# Reading a nanobody interface one edit at a time

The starting design is a nanobody (VHH) modelled against a response regulator receiver protein from Geobacteraceae, possibly a single domain of it.

Target: MRSLIVDDDDIGRLMLATFLEDFGPCDQAENGQQALDLIDAATAEGNSYNLICLDIVMPVMDGTTTLRGIRERDQKQGGRTKVFMISACSSPEDIQDAFFEGDCDDYVVKPFQREAVSQMLQRHKLI

Starting design: EVQLVESGGGLVQAGGSLRLSCVASGIISDDDYLAWYRQPPGNERDWVATIKSDRTMYADSVKGRFTVSRDNAKNTLYLQMNSLEPEDTATYYCWDRDRKIWGQGTLVTVSS

Computed backbone of the complex, before any changes:
Amino acid sequence: MRSLIVDDDDIGRLMLATFLEDFGPCDQAENGQQALDLIDAATAEGNSYNLICLDIVMPVMDGTTTLRGIRERDQKQGGRTKVFMISACSSPEDIQDAFFEGDCDDYVVKPFQREAVSQMLQRHKLI
Amino acid sequence: EVQLVESGGGLVQAGGSLRLSCVASGIISDDDYLAWYRQPPGNERDWVATIKSDRTMYADSVKGRFTVSRDNAKNTLYLQMNSLEPEDTATYYCWDRDRKIWGQGTLVTVSS
């Protein structure tokens, strides 16, 4: 599994990266534009990300815009990247909008717990 | 102008099951954001489940135990609740997000 975490929160991003590194390489981005640049580079290398964990609220380019960019790339390539939204447990409507309108696959709630992340990866057959 | 009426609540033992219904007075369709919320005694309403375009999403606390569905021909939203726990005790509301209409609620009490 190759994963990317997109979150402007340094502590949360590093904690989730620690959990995901048990399952393969994990890259990090602080905003949506960095994320899309990394996604394009990985595709050009022939080693695209299997999983992207994506925060909703970020500076420069927010999660909603980033998710749209990911899905446009998936459509052009004929594939589907797994995208989990990162939630601070504050707004179920934002998660629902990302799922139903933005077409994400699931969500991860802060604070992250290793077993919960592992079970989520198993449910989505990433491990 | 659309009204939502919940039913099917009651007293149930822990480990039991209930099926809630929410009947809409107007037409519901696949495009509607339809959801269940619950309000435990003395607390705020919490999101439970949402259905739109044949996709469903659940709160972590109910995943694997609750199932939301709808029957558009009957203008009805359902919540099947299995493996009930005392912490599931609440007044359950259906919610039409697009029209911003709440039902009146149906009480579910789960005894230990």

Numbering runs sequentially along each chain, without an antibody scheme. All structures are computed rather than measured, as is every verdict on whether an edit strengthens, weakens or maintains binding.

The binder sits against a target helix spanning P92 to E101 and the loop and strand that follow. From CDR2, T50, K52, R55 and M57 gather around the target's F100. K52 also forms a salt bridge with the target's E101, and R55 with its D103. Y33 in CDR1 and R97 in CDR3 reach the target's D97, while framework residues W47, D60 and K63 meet its P92, Y107 and D106, respectively.

## 1. D31N and M57L

What happens when the binder takes D31N in CDR1 and M57L in CDR2?

The pair is predicted to stabilize the complex greatly, and both edits carry forward in the best design so far. Residue 31 has no steady target contact in either form. L57 keeps methionine's packing on the target's Q96, F99, F100 and Y107 but loses I95, while binder Y33 lets go of target E101 and binder R97 of target E93. These losses do not explain the gain. Leucine's lower flexibility or the removal of a negative charge near an acidic surface might, but neither edit is isolated.

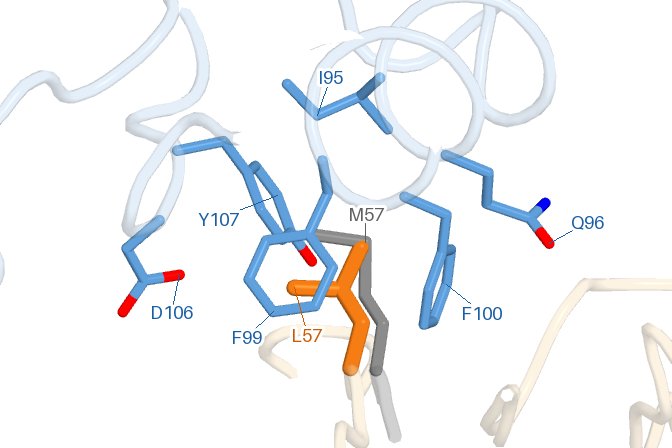
M57L (old side chain gray, new orange) beside target I95, Q96, F99, F100 and Y107 (blue). In every panel, a dashed line is a polar contact in that particular model; some don't hold up in repeat predictions, and the text doesn't count them.

## 2. Y33G and Y58W

How does the design fare with Y33G in CDR1 and Y58W in CDR2?

The modelled interaction gets much weaker. Y33 packs on the target's F100 and hydrogen-bonds to its Q96 backbone, whereas glycine only grazes F100. W58 retains the backbone hydrogen bond to target Y107, and binder Y37 gains a bond to Q96. The missing ring at 33 is a plausible cause, though tryptophan may contribute.

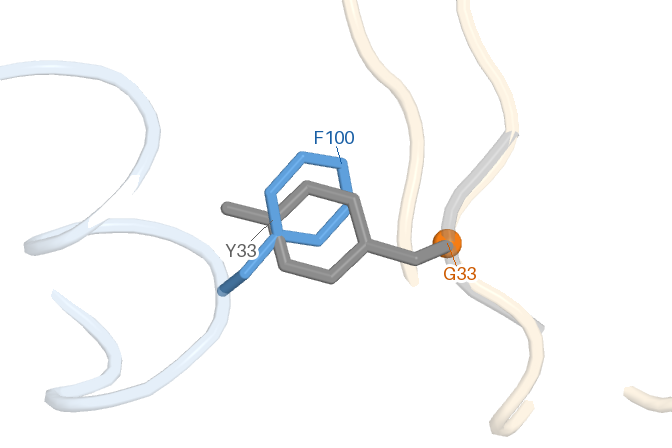
Y33G near target F100, with the old binder laid onto the new pose.

## 3. Y33L and R55H

What follows from combining Y33L in CDR1 with R55H in CDR2?

The calculation strongly disfavors this design and finds no reliable pose. R55 had bridged to the target's D103, packed on F99 and hydrogen-bonded to the F99 and C104 backbones. Shorter, mostly uncharged histidine is unlikely to do all that, and leucine lacks Y33's hydroxyl. Either edit could be responsible.

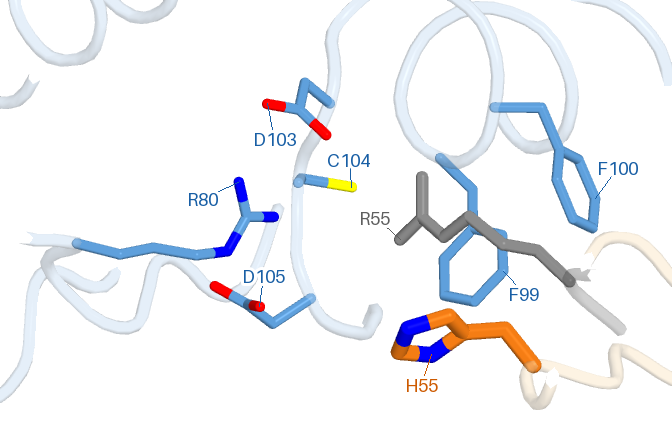
R55H with target R80, F99, F100, D103 and C104.

## 4. T56W and A59V

What do T56W and A59V, both in CDR2, do to the complex?

Together they are predicted to be neutral and are not kept. Before and after, residue 56 only brushes the target's F99 and F100, and residue 59 its Y107. Binder L57 loses its packing on target Q96. The added bulk seems to lie at the edge of the interface, where it finds little to grip.

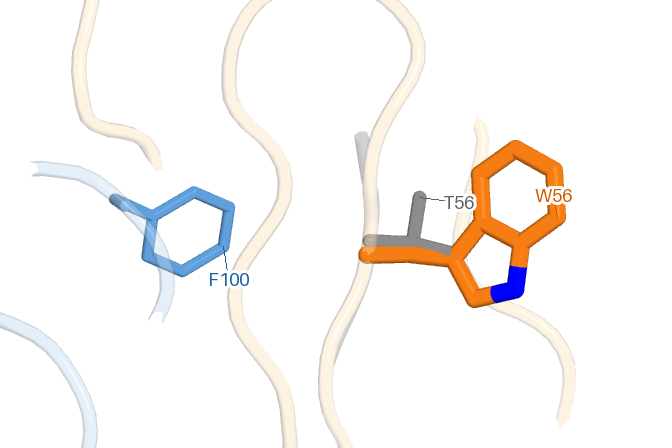
T56W near target F100.

## 5. S29D and L57F

How does S29D in CDR1 work out alongside L57F in CDR2?

The combination is predicted to be highly deleterious, and its placement is uncertain. S29 has no steady target contact to lose, while L57 nestles among the target's Q96, F99, F100 and Y107. A rigid ring may fit poorly there, although the added negative charge could also count against the design.

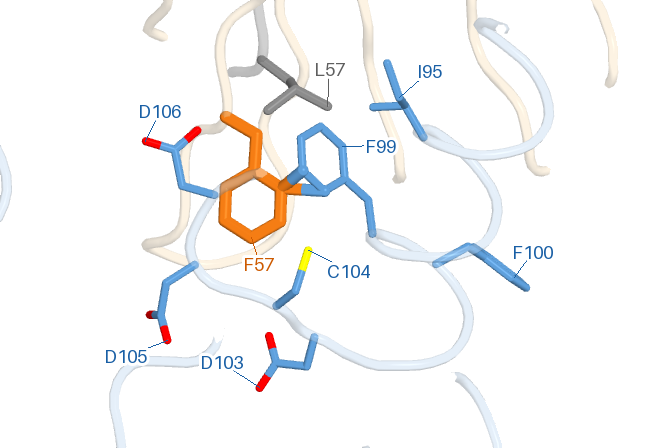
L57F with target I95, F99, F100 and D106.

## 6. L57M and A59L

What happens when CDR2 takes L57M, restoring methionine, together with A59L?

These edits are predicted to destabilize the complex severely. M57 regains the target's I95, binder Y33 again bonds to target E101, and binder R97 again packs on target E93. L59, like alanine, scarcely meets target Y107. More contacts thus need not mean a better design. The result hints that leucine at 57 matters in design 1, but A59L clouds the comparison.

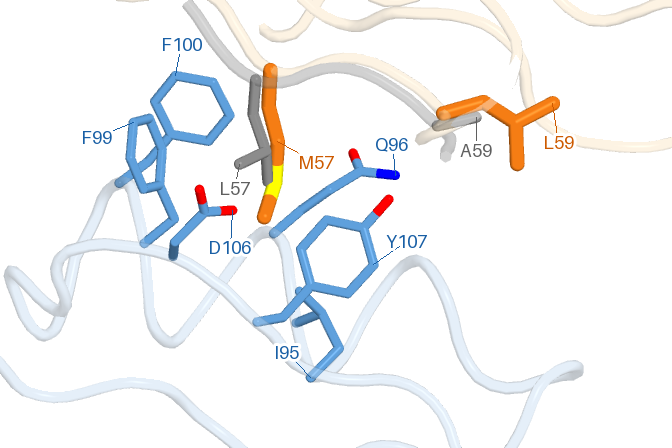
L57M and A59L with target I95, Q96, F99, F100 and Y107.

## 7. L57I

What is the effect of L57I, which moves the side chain's branch point?

It is predicted to be harmless but no improvement, so leucine stays. I57 holds the target's F99, F100 and Y107, but both it and binder W47 lose packing on Q96. Meanwhile, binder Y33 bonds to target E101, and binder R97 reaches target E93 and Q96. A compact aliphatic side chain appears to suit this aromatic patch with either branching.

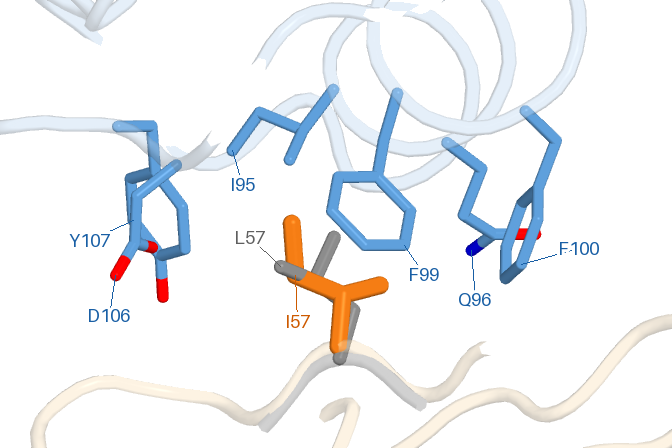
L57I with target Q96, F99, F100 and Y107.

## 8. L57W

How does the same CDR2 position respond to L57W?

The edit is predicted to be very harmful, and no dependable pose emerges. Tryptophan is hydrophobic, but its double ring is probably too large for the space leucine fills among the target's Q96, F99, F100 and Y107.

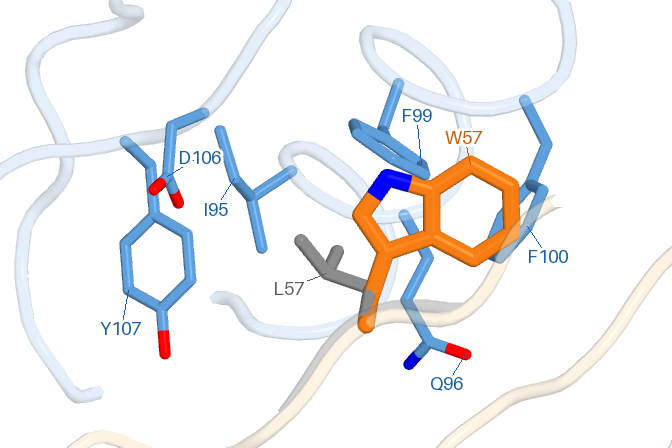
L57W with target Q96, F99, F100 and Y107, the variant laid onto the earlier design's pose.

## 9. K52R

What does K52R, an exchange of basic residues in CDR2, bring?

The modelled interaction stays about as strong, and lysine is retained. R52 reproduces both the packing on target F100 and the salt bridge with target E101, to which binder Y33 also gains a hydrogen bond. Both side chains offer a long stem with a positive tip, which may be why they are interchangeable.

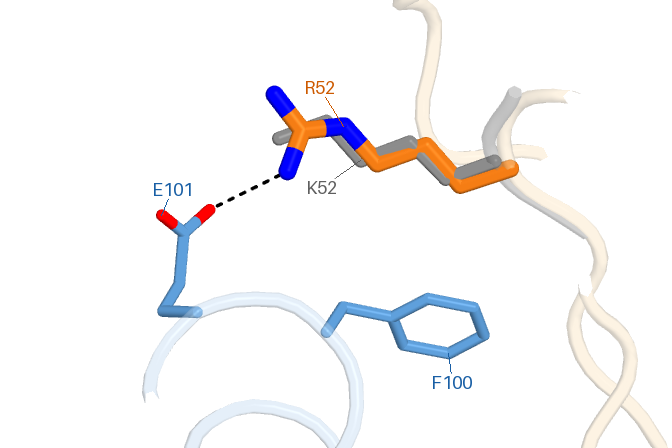
K52R with target F100 and E101.

## 10. K52N and R55F

What comes of pairing K52N with R55F in CDR2?

The pair is heavily disfavored by the calculation, which cannot place the binder with confidence. Neither replacement is charged, so the salt bridges to the target's E101 and D103 cannot form. That is a likely cause, though the two edits' shares are unknown.

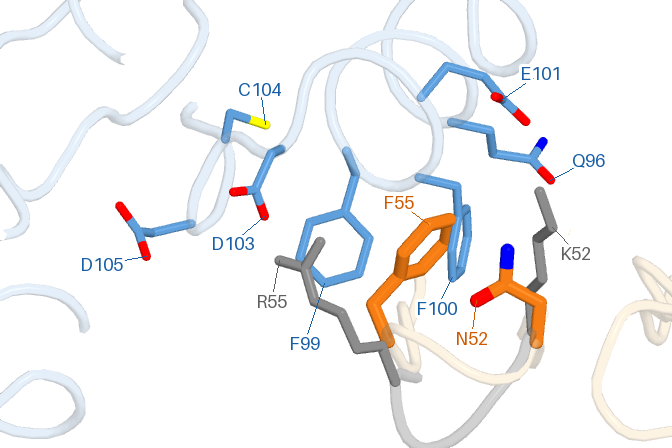
R55F and K52N with target F99, F100, E101 and D103, the variant laid onto the earlier design's pose.

## 11. L57Y

How does the binder fare with L57Y in CDR2?

Tyrosine is predicted to destabilize the complex sharply, leaving the pose unresolved. As with tryptophan, the likely difficulty is fitting a ring where leucine packs against the target's F99, F100 and Y107.

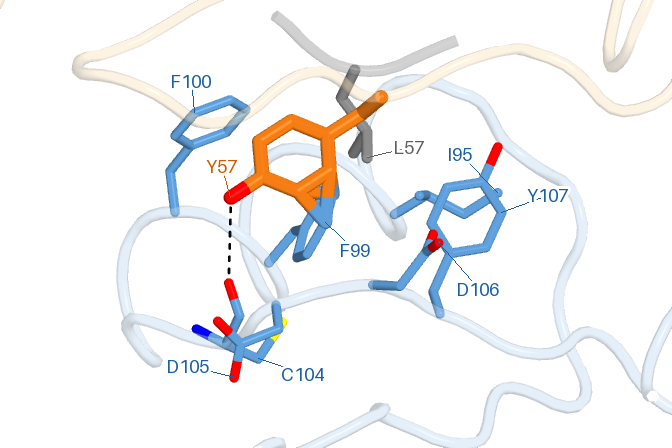
L57Y with target I95, F99, F100, D106 and Y107.

## 12. T56I

What changes when T56I replaces a hydroxyl-bearing CDR2 residue with a hydrophobic one?

The edit is predicted to be neutral and is set aside. Threonine skims the target's F99 and F100, and isoleucine skims only F99. As in design 4, position 56 seems too peripheral for its chemistry to matter much.

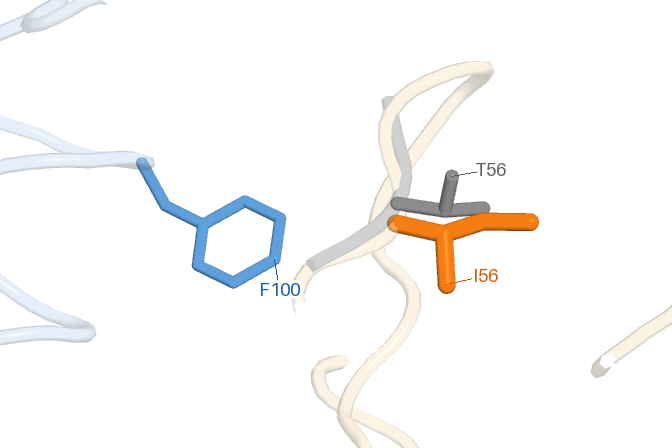
T56I near target F100.

## 13. R55G

What happens when R55G removes a CDR2 side chain?

The modelled interaction becomes far weaker. Glycine only grazes the target's F100, giving up the D103 salt bridge, the F99 packing and the bonds to the F99 and C104 backbones. Binder Y33 and R97 pick up target E101 and E93, respectively, without making up the loss. Arginine's network apparently outweighs any repulsion from the target's nearby R80, though glycine may also loosen the loop.

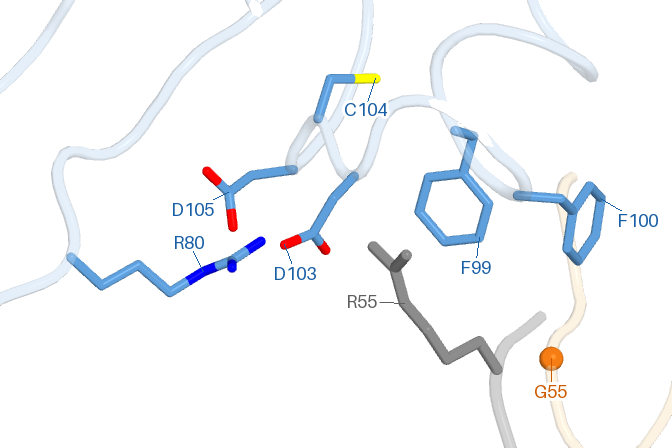
R55G with target R80, F99, F100, D103 and C104.

## 14. K52M

How does K52M, similar in length but uncharged, affect the design?

It is predicted to be strongly deleterious. The binder adopts a different pose, with M52 on the target's F99 and Y107 instead of F100 and E101. Since arginine is tolerated here, the positive charge probably helps hold the binder in register.

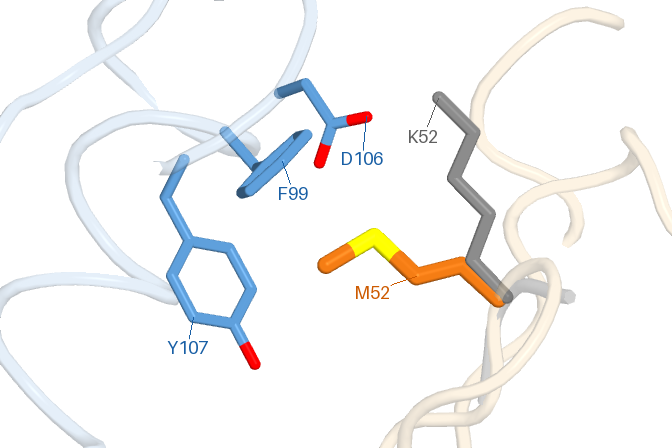
K52M with target F99, D106 and Y107, the old binder laid onto the new pose.

## 15. T56H and L57N

What results from the neighboring CDR2 edits T56H and L57N?

The calculation disfavors them by a wide margin and gives no trustworthy pose. Asparagine is near leucine in size, but puts a polar amide where the target offers F99, F100 and Y107. Position 56 tolerates other replacements, so L57N is the likelier cause, although it is not isolated.

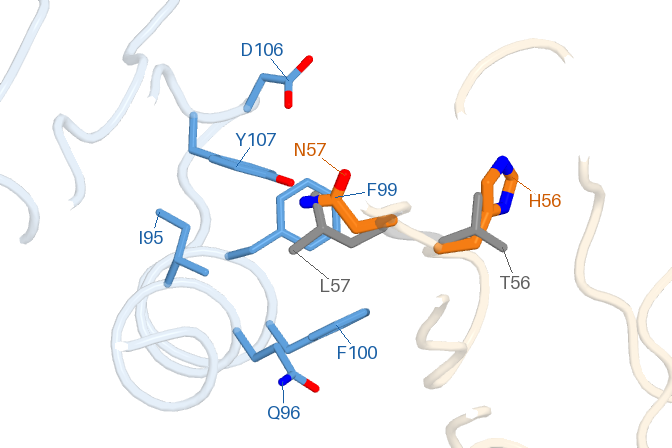
L57N and T56H with target Q96, F99, F100 and Y107, the variant laid onto the earlier design's pose.

## 16. Y33R

What does Y33R in CDR1 do to the interaction?

It is predicted to be beneficial and joins D31N and M57L in the best design so far. R33 still packs on the target's F100, but trades tyrosine's bond to the Q96 backbone for salt bridges with D97 and E101. Binder R97 also gains a salt bridge with target E93. Arginine seems to match the helix's acidic face while preserving the packing.

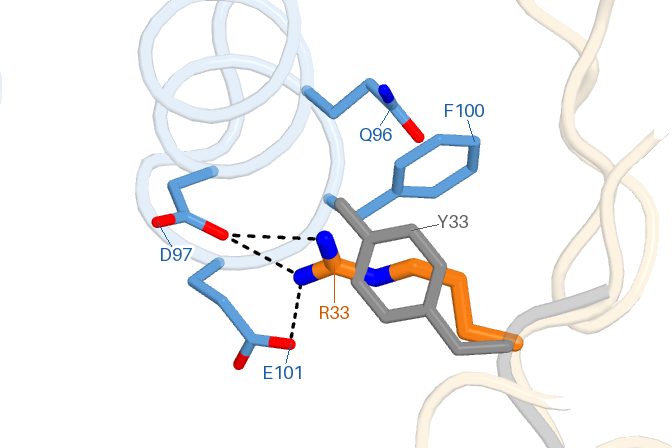
Y33R with target Q96, D97, F100 and E101.

## 17. K52L

With R33 in place, how does K52L in CDR2 fare?

The edit is predicted to be severely harmful, and the binder has no convincing placement. Leucine might pack on the target's F100 but cannot form a salt bridge with E101. As with methionine, hydrophobicity seems insufficient, even with R33 supplying a positive charge nearby.

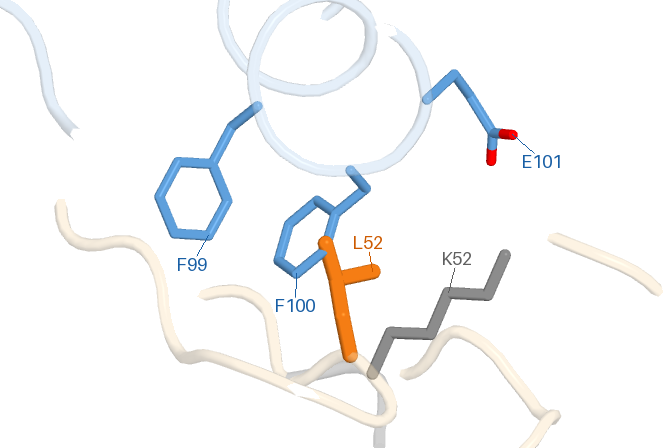
K52L with target F99, F100 and E101, the variant laid onto the earlier design's pose.

## 18. L57Y and Y58I

What happens when L57Y and Y58I shift the CDR2 tyrosine by one position?

The modelled interaction weakens greatly. In the best design so far, L57 packs on the target's I95, Q96, F99, F100 and Y107. Y57 loses the Q96 and Y107 packing, but hydrogen-bonds to D106 and the Y107 backbone. I58 has no steady contact, and the backbone bonds from binder 58 and D60 to target Y107 disappear. The ring may push this segment off the target's strand, though Y58I could contribute.

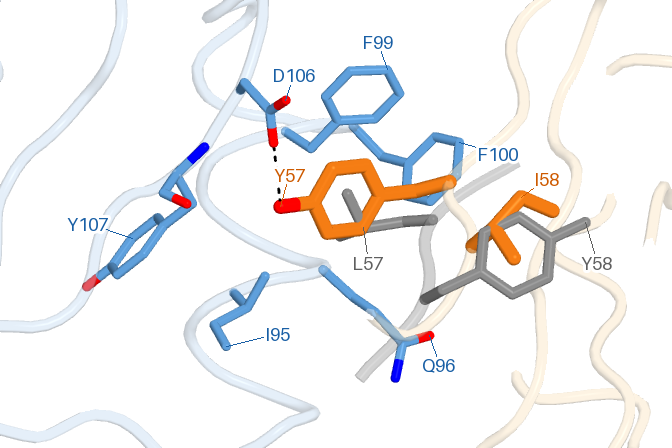
L57Y and Y58I with target I95, F99, F100, D106 and Y107.

## 19. T50Q

How does the complex respond to T50Q, a longer polar residue in CDR2?

Glutamine is predicted to destabilize it, so threonine stays. Q50 keeps the hydrogen bond to the target's Q96 and the packing on F100, and adds packing on Q96. However, binder R33 gains a bond to the Q96 backbone while losing its bridge to target E101, and binder R97 loses its bridge to target E93. The extra length may disturb these ion pairs.

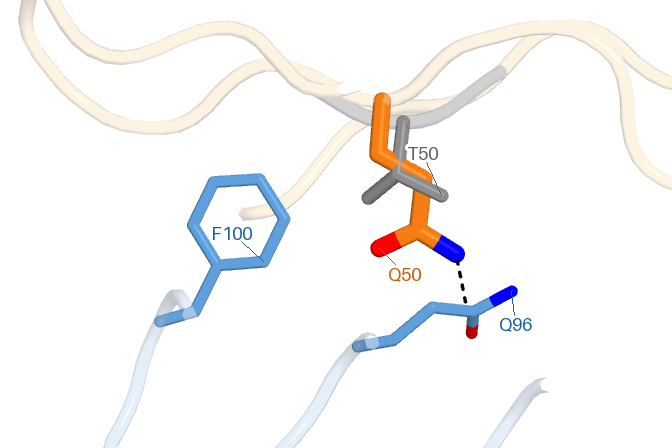
T50Q with target Q96 and F100.

## What this target wants from a binder

The best design overall is design 16, carrying D31N, Y33R and M57L. It is predicted to bind much more strongly than the start, with moderate confidence in the modelled interface.

Final design: EVQLVESGGGLVQAGGSLRLSCVASGIISDNDRLAWYRQPPGNERDWVATIKSDRTLYADSVKGRFTVSRDNAKNTLYLQMNSLEPEDTATYYCWDRDRKIWGQGTLVTVSS

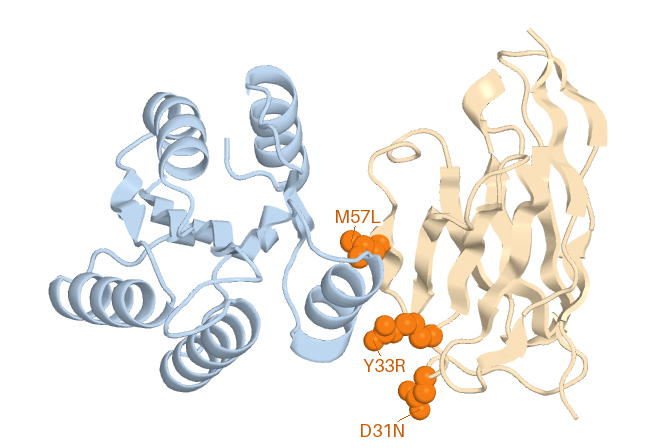
The final complex, with the target pale blue, the binder pale orange and side chains that differ from the start as orange spheres.

The predictions favor a compact hydrophobic contact bordered by positive charges. Binder position 57 suits leucine or isoleucine against the target's F99, F100 and Y107. Position 33 does best with arginine, reaching target D97 and E101. Position 52 calls for lysine or arginine to pair with target E101, and 55 for arginine to engage target D103 and the nearby backbone. At 50, small threonine is preferred to glutamine beside target Q96.

In support, binder W47 packs on the helix, R97 pairs with target E93 and D97, and K63 with target D106, although none of the three is varied. Binder Y58 and D60 hold target Y107 through backbone bonds. Position 56 offers little gain, and the contribution of N31 remains unresolved.

The calculations argue against aromatic rings at 57 and against removing the charge at 52 or 55. On evidence from paired edits only, they also caution against asparagine at 57, glycine or leucine at 33, and added contacts that cost the backbone bonds to the target's strand.